Researcher: The target is the DNA-binding transcriptional repressor ArsR from Alphaproteobacteria: MDMKDALSAFGALSQKTRLEVFRLLIRAGDAGMTAGEIGEALDVRQNTMSANLAVLLQSGLVRNEREGRSIRYFADLDGISELLTFLMADCCGGHPELCAQVIETIACGETC

The starting design is a 64-residue minibinder: SMRIRALIRILDLYLAEVDRLIARGGTPTPADPKNFRERLEAFGPETVKETAEELKEIFEEALQ

Computed backbone of the complex, before any changes:
């Protein structure tokens, strides 16, 4: 991930509707949500929701899977982890060993 | 879950560094990591802080 990709990802989350989409998808977890379900929950028209989901997909913060004729969306924890790791590079609050430990936990996922 | 907890922890560490920089008026010192300052200046410190705080809240809600 480079600076341009990181700016794009933060830009994607710095808009109220897209942030609320991300909140819903984090809450839904592995169940995910269709664009219709998200639009209904947020009272957003389908064409506007499709545009917002496209921005989140392009930023790597959301992923999708085909489910029959529908598409189901999920928060992409790998994407958000990559962003936060990029932001913390060289930093770590003066605790480089703690940062390394946290980054390893994020990378391992559920299997650690 | 464990992954969500780790994301919250890294956000806490990041926000602490952002707050220290803002408290100093955004002026780097020789002790500041160069890459951290460059990244924060490119994003805008207030925007990064606000978004990181919202993300932390989102992840904390997911643990409840």

What does the site look like?

Modeller: It is mostly helical and hydrophobic. Binder helix 1 lies against target Leu84, Met88 and Ile106, helix 2 against target Met3, Phe10 and Leu87, and helix 3 against target Leu19, Phe22 and Ile26. Target Asp78 and Arg23 supply salt bridges. All structures and outcomes here are computed, not measured.

Researcher: In the first trial, do the binder replacements Thr51→Leu and Ala62→Leu strengthen or weaken binding?

Modeller: They are predicted to weaken it. In helix 3, Leu62 improves contact with target Ile26, but Leu51 lacks the hydroxyl that hydrogen-bonded to target Ser14. Binder Ile4 and Phe59 also lose some packing. The starting design remains the incumbent, the best so far.

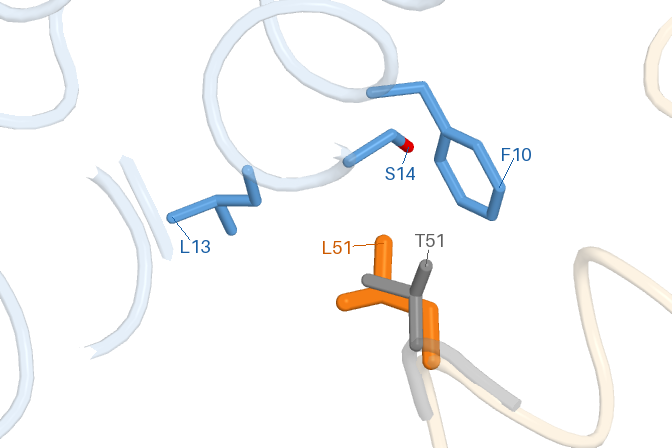
Thr51→Leu beside target Phe10, Leu13 and Ser14, with the old side chain gray, the new orange and target residues blue. Dashes in these pictures mark polar contacts in a single prediction; the description keeps to bonds found in a majority of the models.

Researcher: Tell me whether Tyr14→Lys with Phe36→Trp binds better or worse than the incumbent.

Modeller: Worse, by prediction. Lys14 in helix 1 hydrogen-bonds to the backbone of target Leu87 but gives up target Met88, while Trp36 in helix 2 loses target Cys91. The new bond apparently cannot repay the lost packing.

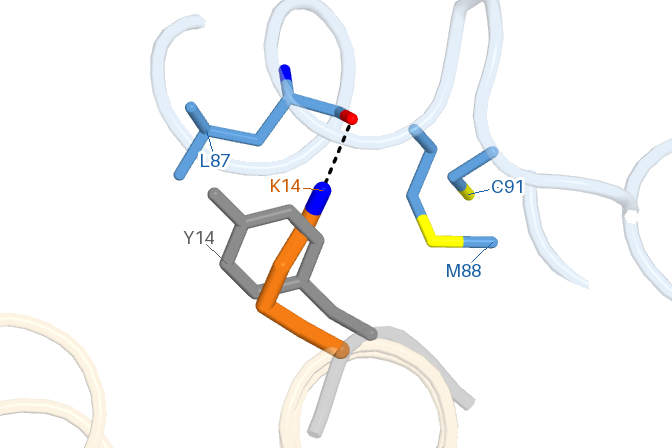
Tyr14→Lys with target Leu87, Met88 and Cys91.

Researcher: If we swap in Leu7→Arg and Leu11→Met, does the binder hold on any differently?

Modeller: Yes, its predicted hold is far weaker, and it cannot be placed reliably. These helix 1 leucines covered target Ile80, Leu84 and Ile106. Burying a charge there is probably costly, though methionine may contribute.

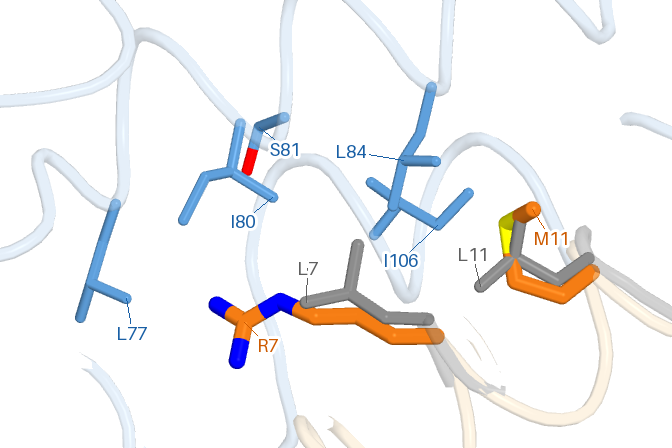
Leu7→Arg and Leu11→Met with target Ile80, Leu84 and Ile106.

Researcher: Does Glu54→Ala with Leu55→Phe leave binding intact?

Modeller: No, predicted binding is severely impaired. In helix 3, Ala54 drops the salt bridge to target Arg23 and contact with target Leu19. Phe55 additionally reaches target Leu83, but its bulk may disturb the fit.

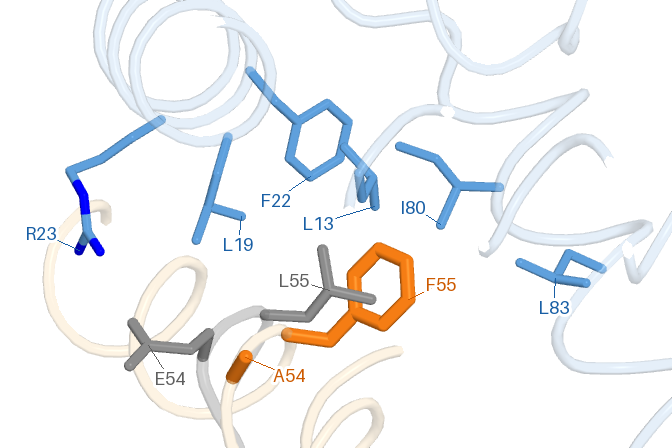
Glu54→Ala and Leu55→Phe with target Leu19, Phe22, Arg23 and Leu83.

Researcher: Is Arg3→Lys with Phe59→Asp predicted to strengthen or weaken binding?

Modeller: Predicted to weaken it greatly, leaving no dependable pose. Arg3 in helix 1 paired with target Asp78, and Phe59 in helix 3 sat against target Phe22, Ile26 and Ile80. That oily patch seems a poor home for aspartate.

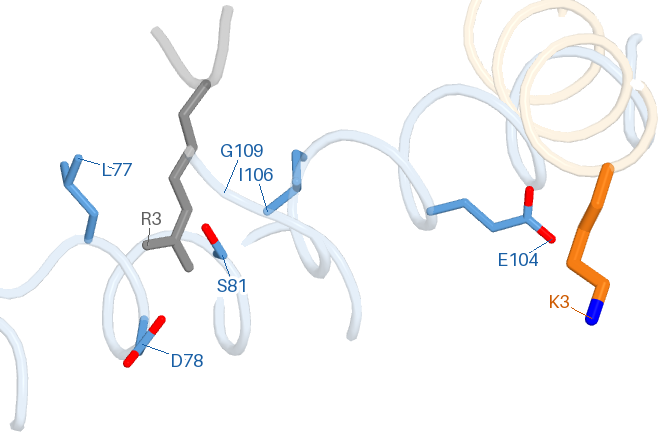
Arg3→Lys, overlaid on the incumbent's pose, with target Leu77, Asp78 and Ile106.

Researcher: Do Tyr14→Leu and Leu55→Val leave binding better or worse?

Modeller: Better, as modelled, so this becomes the incumbent and both replacements carry forward. Leu14 retains target Leu87 and Met88, and binder Phe36 gains target Leu87. Val55 only grazes target Leu13, Leu19 and Phe22. Smaller side chains may let the helices settle, but neither can be credited alone.

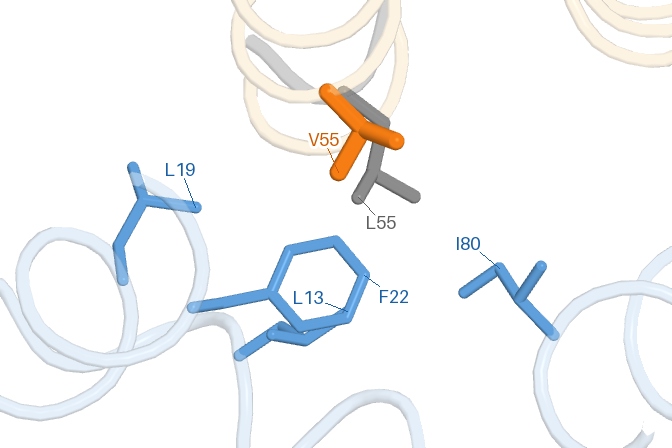
Leu55→Val with target Leu13, Leu19 and Phe22.

Researcher: With Pro33→Asn and Thr47→Leu, does the hold change?

Modeller: Yes, the binder is predicted to lose much of it, and its placement becomes uncertain. In the incumbent, loop residue Pro33 has no stable target contact, and Thr47 in helix 3 just brushes target Ser14. The contacts don't explain this result.

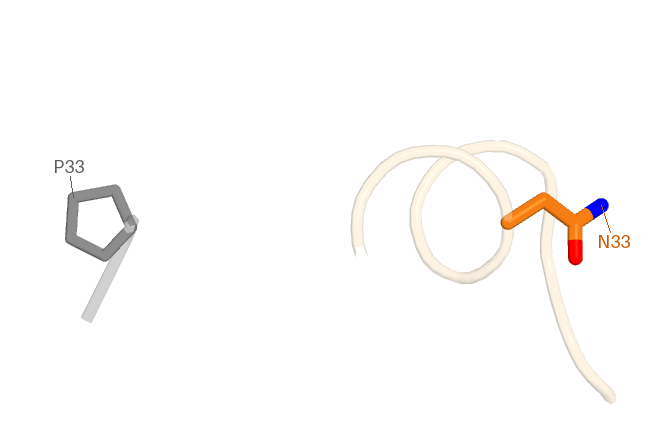
Pro33→Asn, overlaid on the incumbent's pose, with no target residue near enough to draw.

Researcher: Does binding stay intact with Leu7→Asn and Arg39→Asn?

Modeller: No, it is predicted to suffer. Asn7 trades target Ile80 and Ile106 for target Leu84 and a hydrogen bond to target Ser81. In helix 2, Asn39 loses arginine's bonds to the backbone of target Phe86 and Leu87, although binder Asn35 picks up the former.

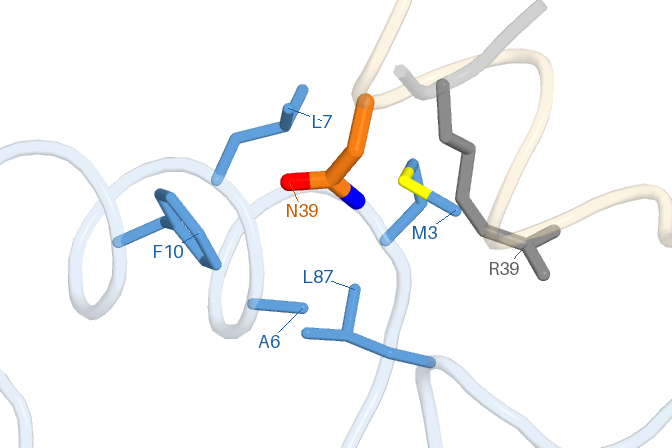
Arg39→Asn, with the old binder overlaid on the new pose, near target Leu7 and Leu87.

Researcher: Should Met2→Pro with Ala52→Leu strengthen or weaken binding?

Modeller: Neither; predicted binding stays about the same, and the incumbent stands. Pro2, at the start of helix 1, loses target Cys112, while Leu52 in helix 3 gains target Phe10. These may offset each other, or both matter little.

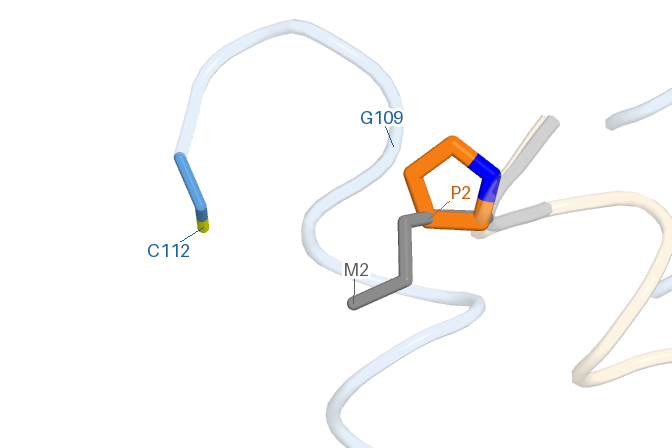
Met2→Pro with target Gly109 and Cys112.

Researcher: Is Ile58→Phe with Phe59→Met better or worse than the incumbent?

Modeller: Far worse in the prediction. Phe58 loses target Ile26, and Met59 keeps that residue but loses target Phe22 and Ile80. Both are still hydrophobic, suggesting that shape matters at this end of helix 3.

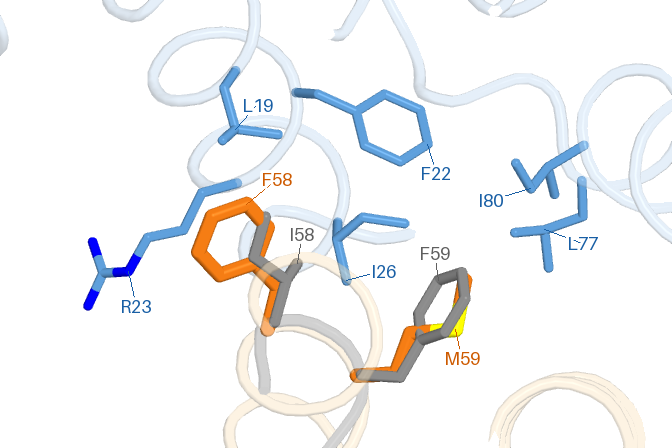
Ile58→Phe and Phe59→Met with target Phe22, Ile26 and Ile80.

Researcher: If we introduce Ala6→Lys and Glu54→Val, does the binder grip differently?

Modeller: Yes, its computed grip is much poorer, with no trustworthy pose. Ala6 in helix 1 fitted against target Thr105 and Ile106, where lysine may be too long. Valine also cannot reproduce Glu54's salt bridge to target Arg23.

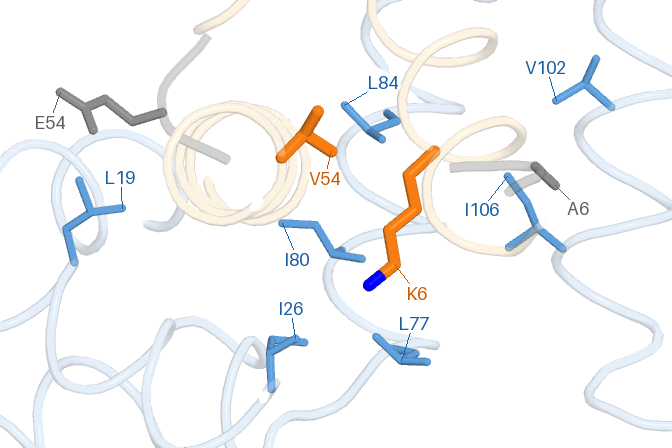
Ala6→Lys and Glu54→Val, overlaid on the incumbent's pose, with target Leu19, Val102 and Ile106.

Researcher: Do Glu17→Val and Phe43→Trp preserve binding?

Modeller: No, predicted binding falls sharply and the pose is unresolved. Glu17 in helix 1 hydrogen-bonded to the backbone of target Gly93, which valine's side chain cannot do. Phe43 in helix 2 nestled among target Met3, Ala6, Leu7, Phe10 and Leu87, where tryptophan may not fit.

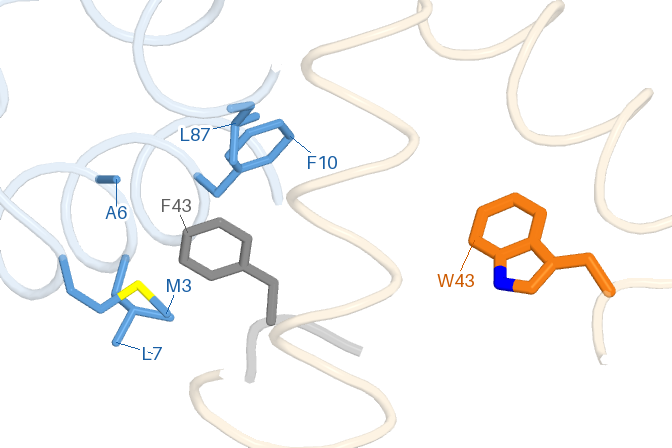
Phe43→Trp, overlaid on the incumbent's pose, with target Met3, Leu7, Phe10 and Leu87.

Researcher: Does Arg3→Lys with Leu7→Ala strengthen or weaken binding?

Modeller: It is expected to weaken it. Lys3 keeps the salt bridge to target Asp78 but loses the hydrogen bond to target Ile106's backbone. Ala7 no longer reaches target Ile80 or Ile106, probably leaving that patch underfilled.

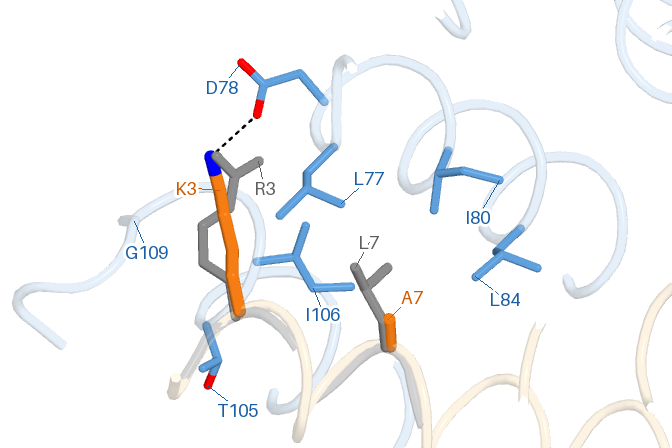
Arg3→Lys and Leu7→Ala with target Asp78, Ile80 and Ile106.

Researcher: Tell me whether Asn35→Trp with Phe59→Ile binds better or worse.

Modeller: Much worse, as computed, and no reliable arrangement emerges. Asn35 in helix 2 only skimmed target Asp90. Tryptophan may crowd that spot, or isoleucine may fail to span target Phe22, Ile26 and Ile80 as the ring did.

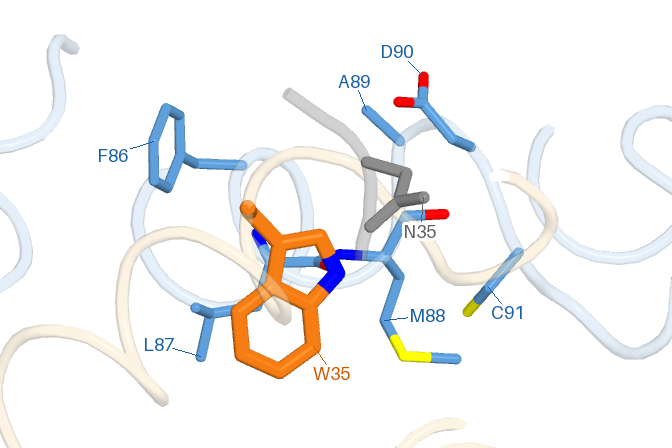
Asn35→Trp, overlaid on the incumbent's pose, with target Phe86, Leu87 and Asp90.

Researcher: Does swapping in Arg3→Ser and Ile58→Tyr alter the hold?

Modeller: Yes, the modelled hold drops steeply. Ser3 touches target Glu110 but forfeits the salt bridge to target Asp78, and other helix 1 contacts fall away. Tyr58 keeps isoleucine's partners, which points toward serine as the cause without proving it.

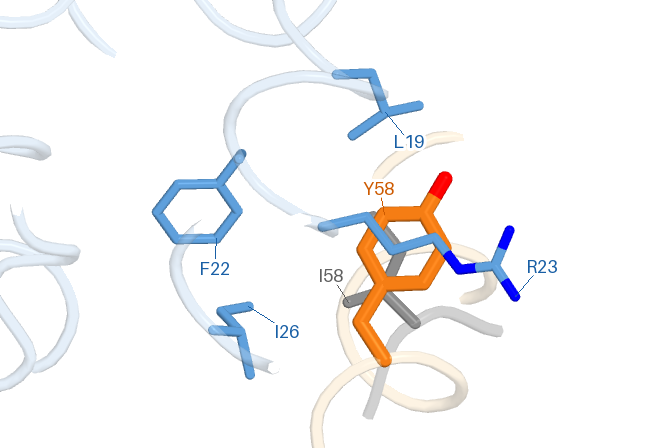
Ile58→Tyr with target Leu19, Arg23 and Ile26.

Researcher: Does Leu13→Tyr with Ile58→Leu leave binding intact?

Modeller: No, a large loss is predicted. Tyr13 in helix 1 gains packing against target Met88, Cys92 and Leu98, but binder Glu17 loses its bond to target Gly93, and Leu58 misses target Ile26. The added bulk may displace neighbouring contacts.

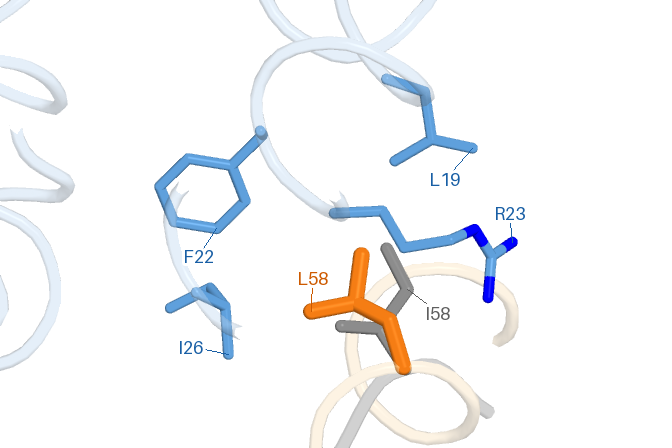
Ile58→Leu with target Leu19, Arg23 and Ile26.

Researcher: Are Ala6→Glu and Leu11→Glu expected to strengthen or weaken binding?

Modeller: Expected to weaken it greatly. Glu6 still meets target Thr105 and Glu11 target Leu84, but binder positions 6 and 7 lose target Ile106, and binder Ile10 loses target Met88. Carboxylates probably pay heavily for shedding water against this nonpolar surface.

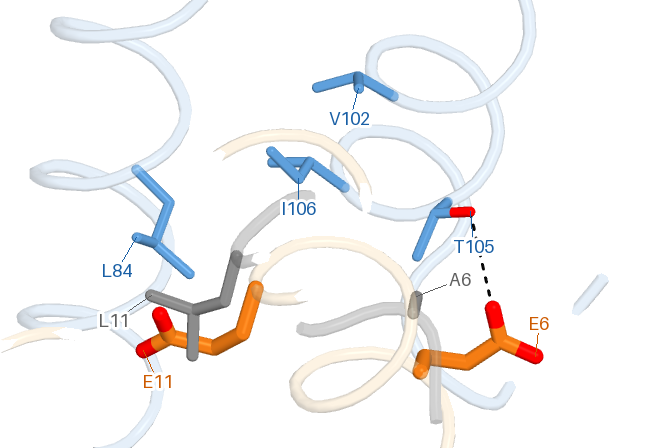
Ala6→Glu and Leu11→Glu with target Leu84, Thr105 and Ile106.

Researcher: Is binding better or worse with Arg39→Tyr and Glu54→Trp?

Modeller: Neither; predicted binding looks about equal, so the incumbent stays. Tyr39 rests on target Leu87 without arginine's hydrogen bonds, and Trp54 lies against target Leu19 and Arg23 without the salt bridge. Aromatic packing may compensate for those polar contacts.

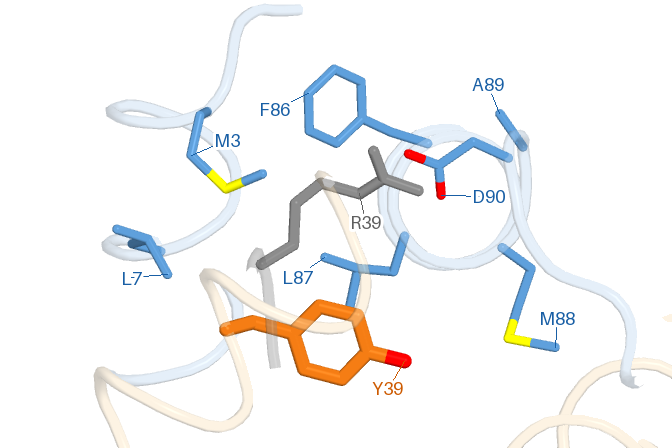
Arg39→Tyr with target Met3, Phe86 and Leu87.

Researcher: If we swap in Pro33→Asn and Arg39→Leu, does the binder hold on any differently?

Modeller: Yes, it is predicted to hold on far better, and becomes the incumbent. Leu39 exchanges arginine's contacts for packing against target Phe10 and Leu87, while binder Asn35 takes over the hydrogen bond to target Phe86's backbone. Asn33 now touches target Cys91. Leucine plausibly suits this hydrophobic surface, but the trial doesn't isolate it, and Pro33→Asn fared very differently alongside Thr47→Leu.

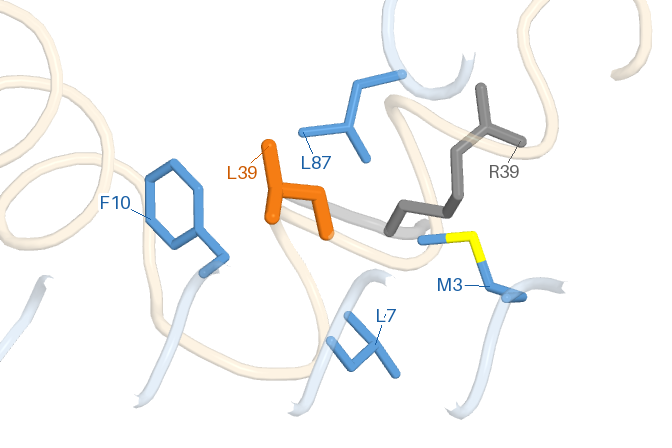
Arg39→Leu, with the old binder overlaid on the new pose, near target Phe10 and Leu87.

Researcher: Which design is best overall?

Modeller: That one, carrying Tyr14→Leu, Pro33→Asn, Arg39→Leu and Leu55→Val. It is predicted to bind far better than the start, with a confidently modelled interface. Its sequence is: SMRIRALIRILDLLLAEVDRLIARGGTPTPADNKNFRELLEAFGPETVKETAEEVKEIFEEALQ

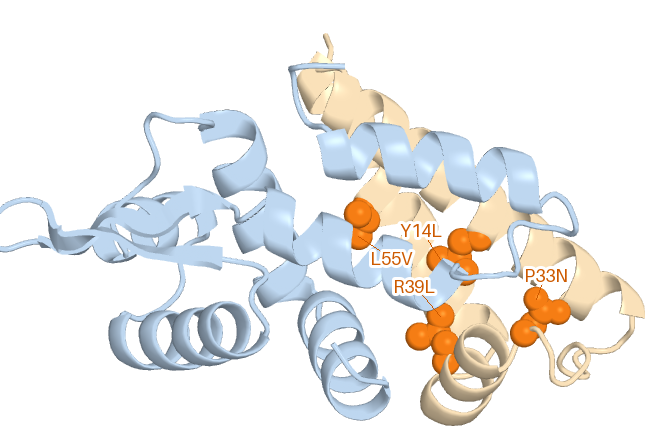
The final complex, with the target pale blue, the binder pale orange and side chains that differ from the start as orange spheres.

Researcher: What does this target want from a binder?

Modeller: The predictions favor closely fitted hydrophobic side chains, though paired replacements make each preference an inference. On helix 1, that means a small Ala6 and aliphatic Leu7, Ile10, Leu11 and Leu14 along target Ile106, Leu84 and Met88. On helix 2, it means Leu39 and Phe43 around target Phe10. On helix 3, it means branched Ile58 and aromatic Phe59 against target Phe22 and Ile26, with a compact residue at 55.

They also favor keeping polar partners around that core: binder Arg3 with target Asp78, binder Thr51 with target Ser14, binder Glu61 with target Arg23 and Arg27, and binder Glu17 and Asn35 with the target backbone. Binder Glu54's salt bridge looks dispensable, since the final model lacks it. The predictions argue against charges at binder positions 6, 7, 11 and 59, reshaping 58 or 59, and extra bulk at 43 or 55.